Nanobody mutations on the strand-and-loop face of GroES, one candidate at a time

The surface in play here is one face of GroES, the co-chaperonin that caps GroEL during protein folding. It is built from strand edges and the loops beside them, and it is polar and heavily charged, with lysines, acids and an arginine around a few small hydrophobic spots. The binder is a nanobody. Everything below, structures and outcomes alike, is computed; nobody has measured binding in an assay.

Target, GroES: MKAVGKYIIIENLSEEVTTGSGLILTGDDVSKLRYRKSKVVSAGTDVDCVKDGDIIYHDSRAGHKVKLEDNVYGVILEREVVIKM
Starting nanobody: DVQLQASGGGSVQAGGSLRLSCVASQNILIFNAMGWYRQVPGSQRERVALIWDDNTDYAGSVEGRFTISRDNAKNSIYLQMNNLKPEDSAVYYCRARLGRTYWGQGTQVTVSS

Co-folded model of the target and the binder:
Amino acid sequence: MKAVGKYIIIENLSEEVTTGSGLILTGDDVSKLRYRKSKVVSAGTDVDCVKDGDIIYHDSRAGHKVKLEDNVYGVILEREVVIKM
Amino acid sequence: DVQLQASGGGSVQAGGSLRLSCVASQNILIFNAMGWYRQVPGSQRERVALIWDDNTDYAGSVEGRFTISRDNAKNSIYLQMNNLKPEDSAVYYCRARLGRTYWGQGTQVTVSS
Repeated sequence: MKAVGKYIIIENLSEEVTTGSGLILTGDDVSKLRYRKSKVVSAGTDVDCVKDGDIIYHDSRAGHKVKLEDNVYGVILEREVVIKM
Repeated sequence: DVQLQASGGGSVQAGGSLRLSCVASQNILIFNAMGWYRQVPGSQRERVALIWDDNTDYAGSVEGRFTISRDNAKNSIYLQMNNLKPEDSAVYYCRARLGRTYWGQGTQVTVSS
């Protein structure tokens, strides 16, 4: 599959988040974060900032989910990518 | 890491009902999707049902008879299986997806005629 235009197909990843006090956040707290770690599954044909396989942080309040075959992916716009790792 | 524990399997006569449960070790809202798969010996695991956000999807062979649901407070998903048929006999697996696929241990469902 290939995303088109400025759309990016993503999949959310697990992560541990360390607070300023050194506390590590896990799944329960990660679900509340504004910015989520994800993998680019397919960068759209007009997307320049990331490529397939890149690890990013994106605005977790943006986009929609779509089922493709047996898997569910997120669909975001290029402008919703915040960090490329 | 992510652990899934499935339960609720058993033996039942055709026409009967069973309810499967799957408890996750983490908040289920982090997963891209969760679902139920089943496998008979010698065959590949097949999708039975998927749930993500407010959406569900079912295999055609179980649609109208099985219902997937979730309870976010209990970090659980369920599969209500009604009007069971001998063809539904299988090992049922809970599945969650977060960058990779996580499987629960299977729970056996046996439907006798």

Numbering simply counts along each chain as shown, so it won't match the usual antibody schemes. In the starting model, the binder's CDR1 lies near target residues G27, D28, S31 and V72, and N32 reaches E11 and N12. CDR2 covers K65 and K67, with D53 and D57 each pairing with a lysine. CDR3 runs along E11 to S14 and up to D70 and N71. Framework R47 forms a salt bridge with D70, though it also sits near the like-charged K67.

The first candidate is R to P at position 97, in CDR3. The predicted effect of this mutation on binding is detrimental. In the starting design R97 packs against the target's E11 and forms a salt bridge with it; P97 has no lasting contact. Proline has neither a charge nor a polar side chain to offer an acid, which probably explains much of the loss. Some new contacts appear in CDR1, but R95 loses its hydrogen bond to the backbone of D70. The starting design remains the running best.

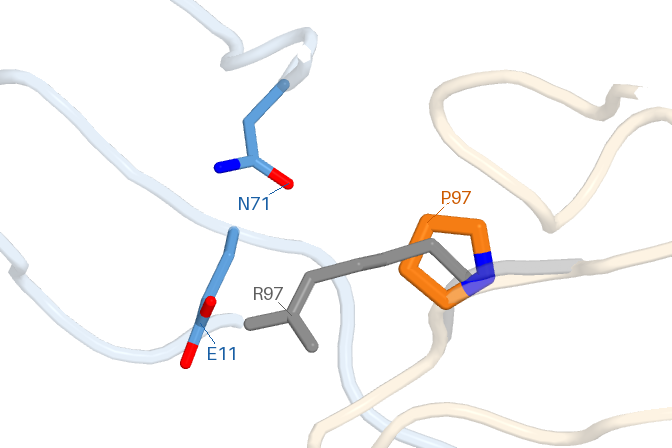
Close-up of R97P, with the old side chain in gray, the new one in orange and target residues E11 and N71 in blue. Only one of the repeated predictions is pictured each time, with dashes for its possible hydrogen bonds; the discussion ignores those that don't recur across predictions.

Next is N to T at position 27, in CDR1. Swapped into the running best, this change is not predicted to alter binding to the target. N27 packs on G27 and D28 and hydrogen-bonds to S31. T27 keeps the packing and loses the hydrogen bond. I'd infer that this bond contributes little, since a smaller polar side chain does about as well without it. The running best stays put.

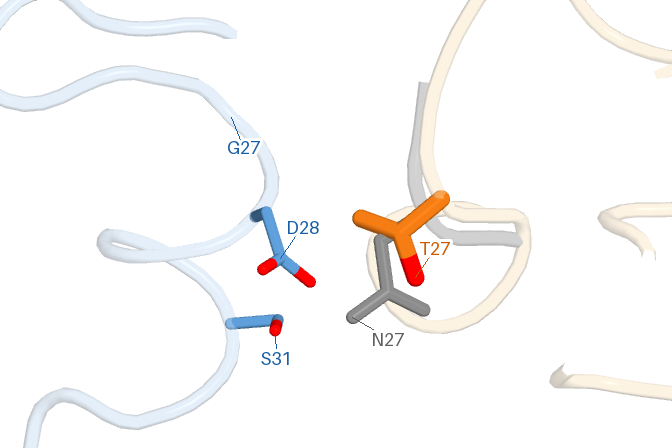
Close-up of N27T, with target residues G27, D28 and S31.

Now G to Q at position 99, in CDR3. My guess, going by the model, is that this mutation weakens binding. G99 has no side chain, and its backbone hydrogen-bonds to the backbone of the target's N12. Q99 packs on L13 instead, and that backbone bond is gone. Neighboring L98 also loses its packing on N12 and S14, while framework Y37 gains a hydrogen bond to D70. A bulky side chain likely disturbs a spot where the backbone itself was doing the work. The running best is unchanged.

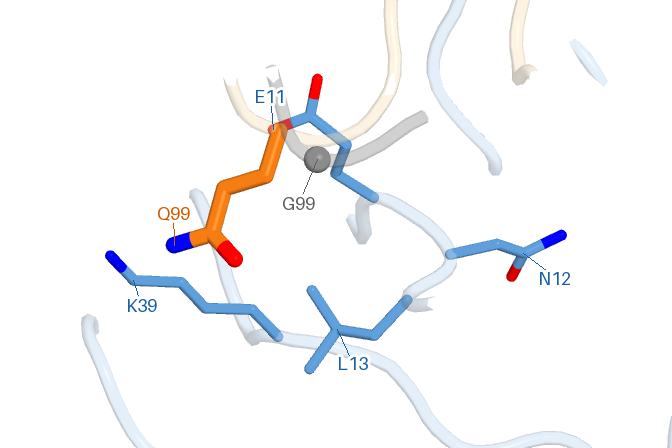
Close-up of G99Q, with target residues E11, N12, L13 and K39.

The next candidate carries D to H at position 57, in CDR2. With this in place, the binder is predicted to underperform the running best by a wide margin. D57 packs on K67 and forms a salt bridge with it. The model can't place H57 with any confidence, so its contacts are unknown. Still, histidine lacks the negative charge that suits a lysine, and that is the likeliest reason. The mutation is dropped.

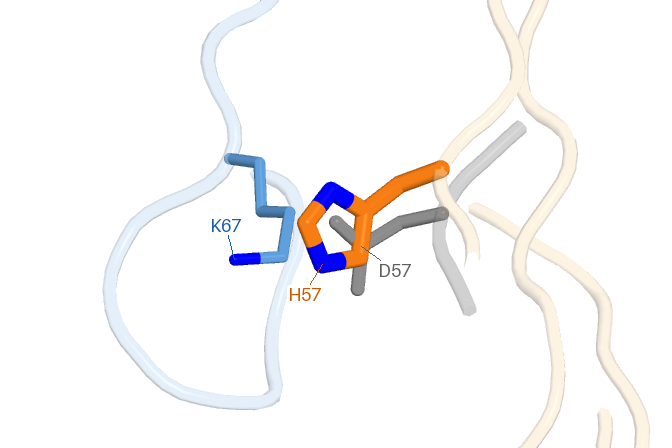
Close-up of D57H, with target residue K67.

Then A to Y at position 33, in CDR1. Carrying this mutation, the binder is, in relation to the running best, predicted to be about unchanged in binding. A33 makes a small contact with V72. Y33 keeps that, adds packing on N71 and hydrogen-bonds to it. Elsewhere, L50 stops packing on D70, and R95 loses its hydrogen bond to the D70 backbone. The gains and losses may roughly cancel. The running best keeps its alanine.

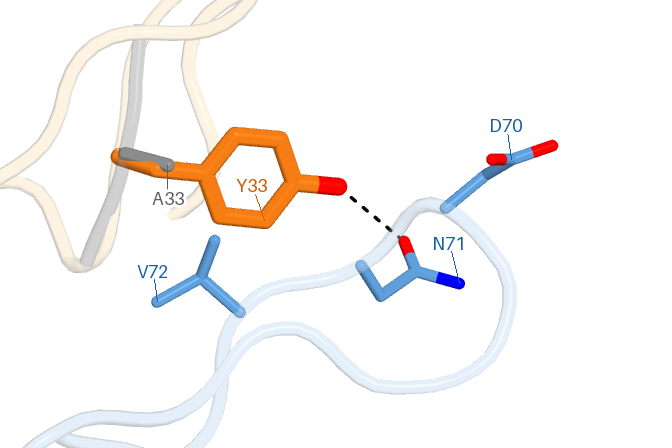
Close-up of A33Y, with target residues D70, N71 and V72.

Back to position 99, this time G to D. Our model suggests that this mutation hinders recognition of the target. As before, G99 starts with a backbone-to-backbone hydrogen bond to N12, and D99 gives it up for packing on L13. A side chain seems unwelcome here, and a negative one near the target's E11 may be an added burden. The glycine stays in the running best.

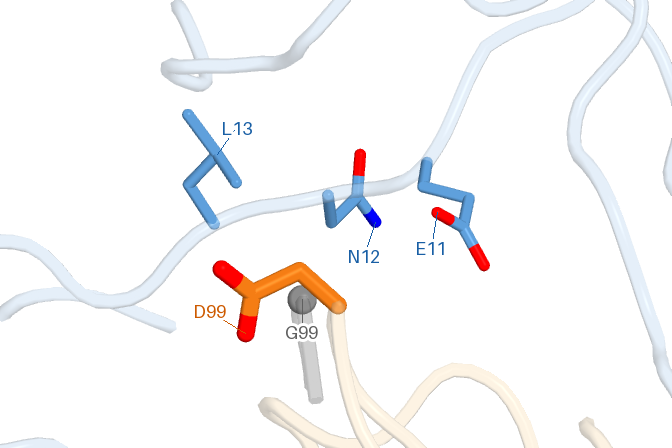
Close-up of G99D, with target residues E11, N12 and L13.

Position 97 again, now R to Y. The predicted effect of this mutation on binding is strongly detrimental. The arginine it replaces packs on E11 and forms a salt bridge with it. The model finds no reliable placement for Y97, so nothing visible makes up for the lost ion pair. Tyrosine is bulky, aromatic and uncharged, probably a poor match for that acid. The running best still has R97.

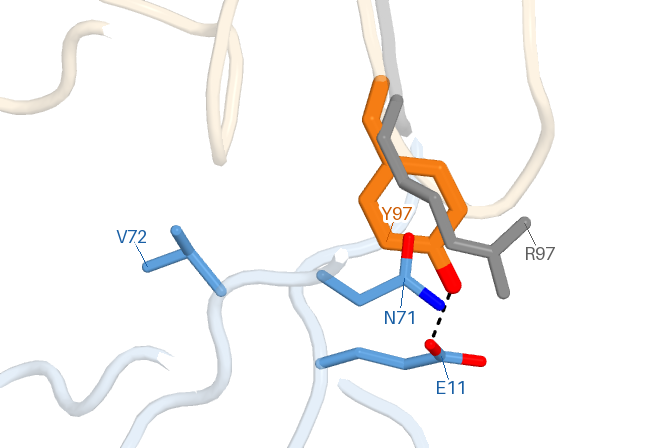
Close-up of R97Y, with target residues E11, N71 and V72.

Next door is L to M at position 98, also in CDR3. Swapped into the running best, this change is predicted to impair binding to the target. L98 packs on N12, L13 and S14; M98 keeps L13 and S14 but loses N12. Methionine is still hydrophobic, so the chemistry is similar, but its chain is more flexible and may pack less firmly. That is a tentative reading. The leucine is retained.

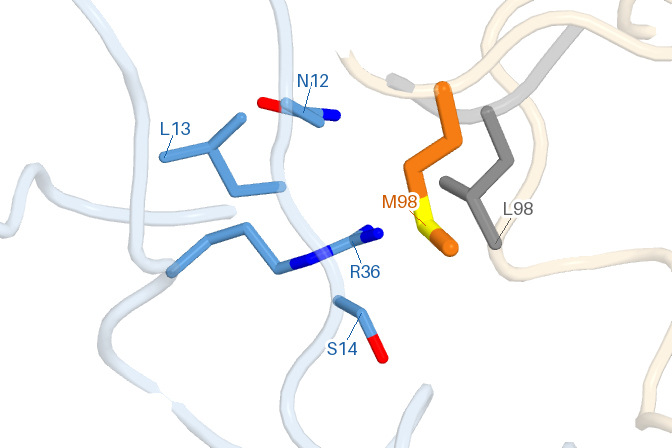
Close-up of L98M, with target residues N12, L13, S14 and R36.

The next candidate has W to I at position 52, in CDR2. My guess from the model is that this mutation weakens binding, and by a lot. W52 is a broad contact, packing on K65, K67 and V72. I52 has no dependable position in the prediction. Isoleucine is greasy too, but it is smaller and has no aromatic ring, which likely leaves the two lysines and the valine poorly covered. The running best keeps W52.

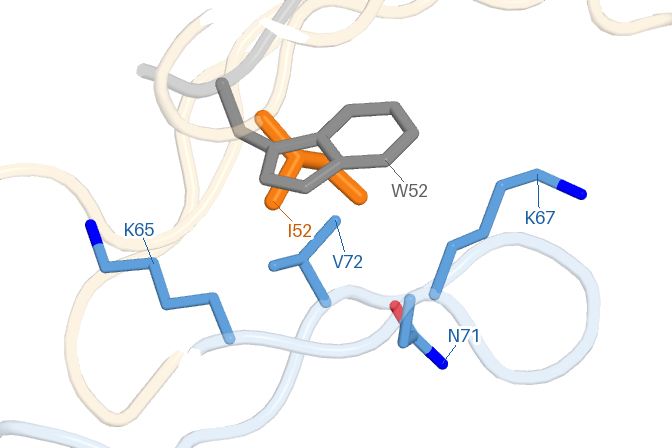
Close-up of W52I, the variant laid onto the earlier design's pose, with target residues K65, K67, N71 and V72.

Position 57 returns with D to P. With this in place, the binder is predicted to fall far short of the running best. The residue being replaced is the aspartate that packs on K67 and pairs with its charge. P57 can't be placed confidently. Proline has no charge at all, so the salt bridge has no substitute, which fits what histidine did here. D57 remains.

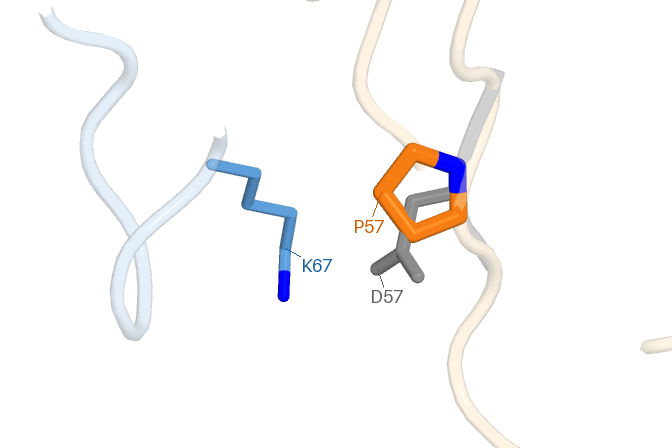
Close-up of D57P, the variant laid onto the earlier design's pose, with target residue K67.

Position 33 comes up again with A to S. Carrying this mutation, the binder is, in relation to the running best, predicted to be improved in binding. The listed contact is the same before and after: A33 packs on V72, and so does S33. The contacts therefore don't explain the gain. Serine is nearly as small as alanine and adds a polar group, but I can't point to a partner for it. The mutation is carried forward, so the running best now has S33.

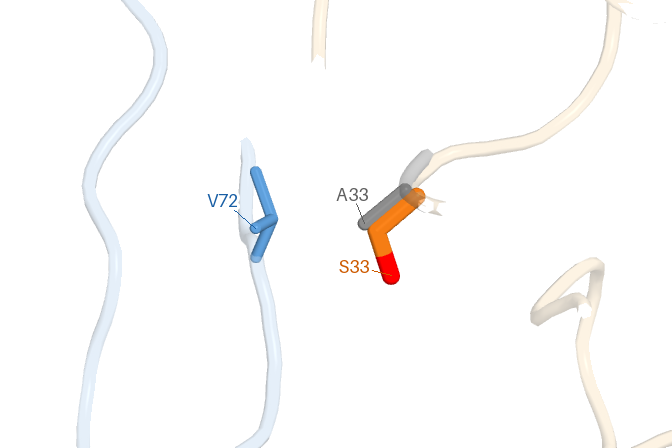
Close-up of A33S, with target residue V72.

On that new background, the next candidate is I to F at position 30, in CDR1. Our model suggests that this mutation hinders recognition of the target. I30 packs on G27 and S31. F30 moves over to V30 and R36 and makes a backbone hydrogen bond to R36, while N27 loses its hydrogen bond to S31. The larger aromatic side chain probably fits less well beside the small G27 and S31. The running best keeps I30.

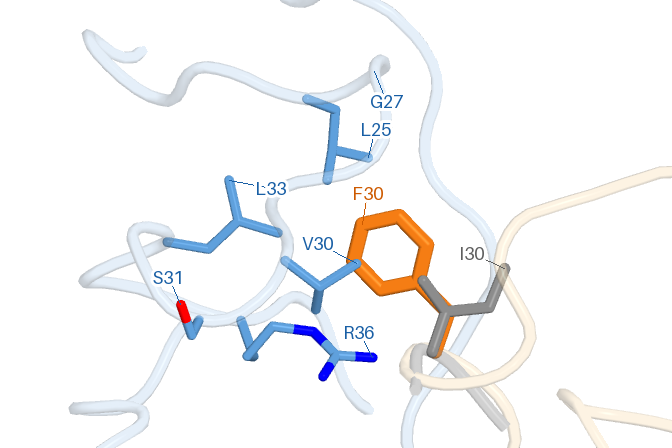
Close-up of I30F, with target residues L25, G27, V30, S31, L33 and R36.

G to D at position 99 is tried again, now alongside S33. The predicted effect of this mutation on binding is detrimental, as it was with A33. The contacts also change the same way: the backbone-to-backbone hydrogen bond with N12 goes, and D99 packs on L13. So the serine doesn't rescue it, and the earlier inference about an unwelcome side chain still fits. G99 stays.

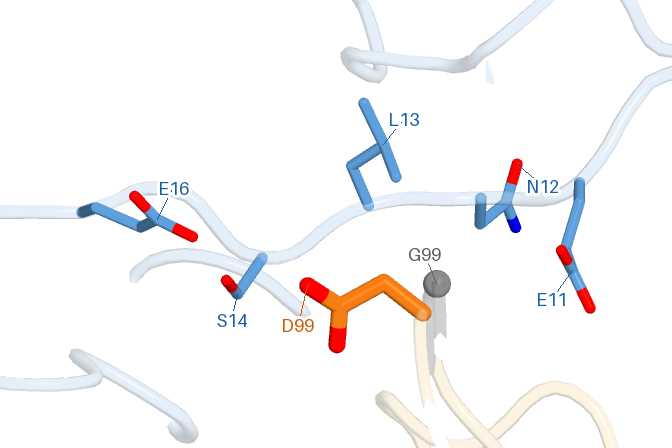
Close-up of G99D on the S33 background, with target residues E11, N12, L13, S14 and E16.

Next is R to Q at position 97. Swapped into the running best, this change is predicted to boost binding to the target. R97 holds E11 through a salt bridge. Q97 replaces that with a hydrogen bond to E11, and it also packs on N71 and V72 and hydrogen-bonds to the V72 backbone. Glutamine is uncharged but still polar, which probably lets it satisfy several neighbors. Around it, Y37 now packs on D70 and the G99 backbone bonds to E11, while L98 lets go of N12. The mutation is carried forward, giving a running best with S33 and Q97.

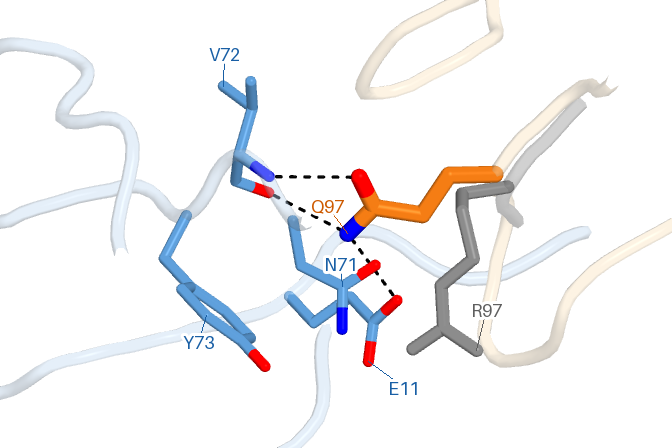
Close-up of R97Q, with target residues E11, N71, V72 and Y73.

Now S to Q at position 33. My guess, again from the model, is that this mutation weakens binding. S33 packs on V72. Q33 does too, and it adds a hydrogen bond to the backbone of D70. On contacts alone this should look like a gain, so they don't explain the result. The running best keeps its serine.

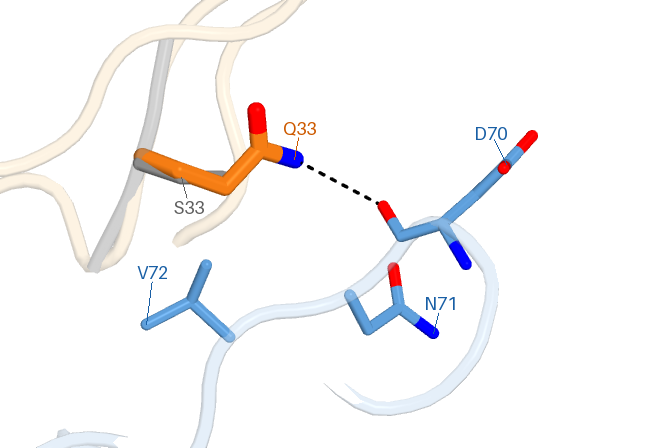
Close-up of S33Q, with target residues D70, N71 and V72.

The next candidate has T to V at position 101, toward the end of CDR3. With this in place, the binder is predicted to roughly match the running best. T101 has no lasting contact with the target, and V101 makes only a slight one with N71. I30 also picks up packing on V30. Trading a polar side chain for a hydrophobic one of similar size probably matters little at the edge of the interface. The running best keeps T101.

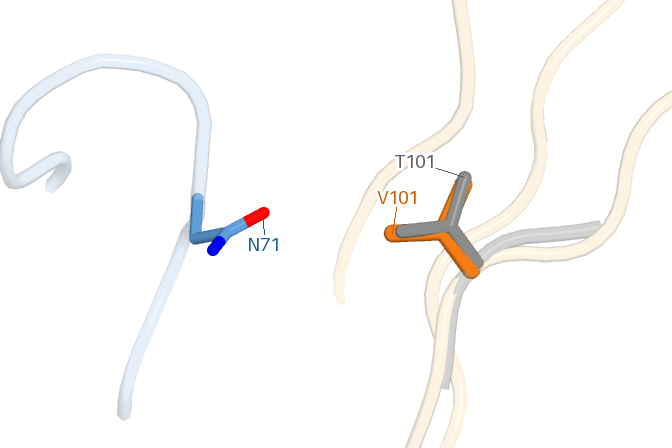
Close-up of T101V, with target residue N71.

Then L to V at position 98. Carrying this mutation, the binder is, in relation to the running best, predicted to be about unchanged in binding. L98 packs on L13 and S14 here, and V98 does the same. Valine is shorter but still compact and hydrophobic, which seems to be enough. The leucine stays.

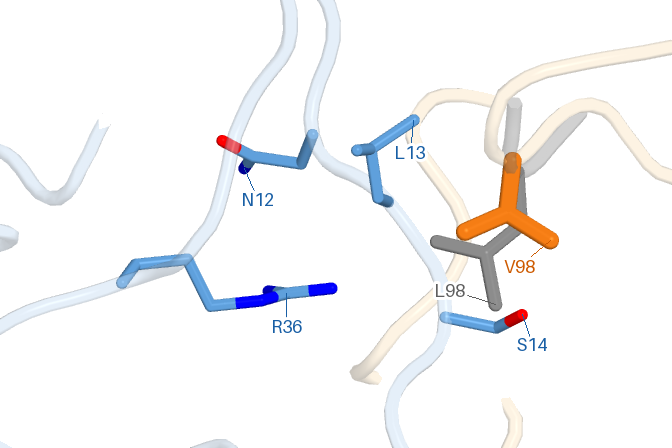
Close-up of L98V, with target residues N12, L13, S14 and R36.

The next candidate is R to H at position 95, in CDR3. Our model suggests that this mutation badly hinders recognition of the target. R95 hydrogen-bonds to N71 and to the backbone of D70; H95 holds on to neither. Y37 loses both its hydrogen bond to D70 and its packing there, and R47 stops packing on D70, while L98 regains N12. Histidine is shorter than arginine and probably can't reach the same partners. The running best keeps R95.

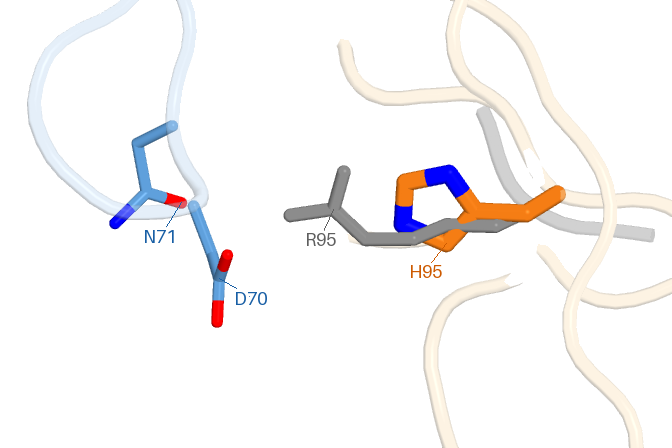
Close-up of R95H, with target residues D70 and N71.

That leaves the nanobody with S33 and Q97 as the overall best, predicted to be far better than the starting design, with moderate confidence in its modelled interface.

Final nanobody: DVQLQASGGGSVQAGGSLRLSCVASQNILIFNSMGWYRQVPGSQRERVALIWDDNTDYAGSVEGRFTISRDNAKNSIYLQMNNLKPEDSAVYYCRAQLGRTYWGQGTQVTVSS

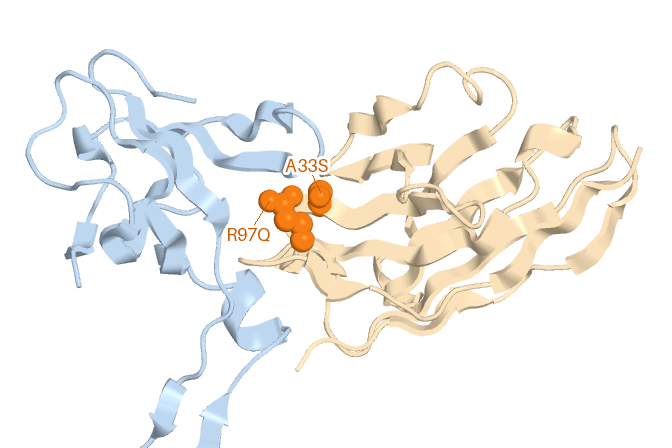
The whole final complex, with the target in pale blue, the binder in pale orange and the side chains that differ from the start as orange spheres.

So what does this face of GroES want? The predictions favor a negative side chain at 57 for K67, since both replacements fail badly. D53 seems to play the same part for K65, though it was never varied. Keep a large aromatic at 52 over the lysines and V72. Keep arginine at 95 for D70 and N71; R47 also pairs with D70 but is untested.

At 97, facing E11, a polar side chain that can hydrogen-bond looks best: glutamine beats arginine, while proline and tyrosine do poorly. Leave 99 as glycine, because both side chains tried there cost predicted binding. At 98, compact hydrophobics suit L13 and S14, with methionine somewhat worse. At 33, serine is favored for reasons the contacts don't show; tyrosine merely matched alanine, and glutamine fell behind serine. Avoid phenylalanine at 30, and expect little from the changes tried at 27 and 101.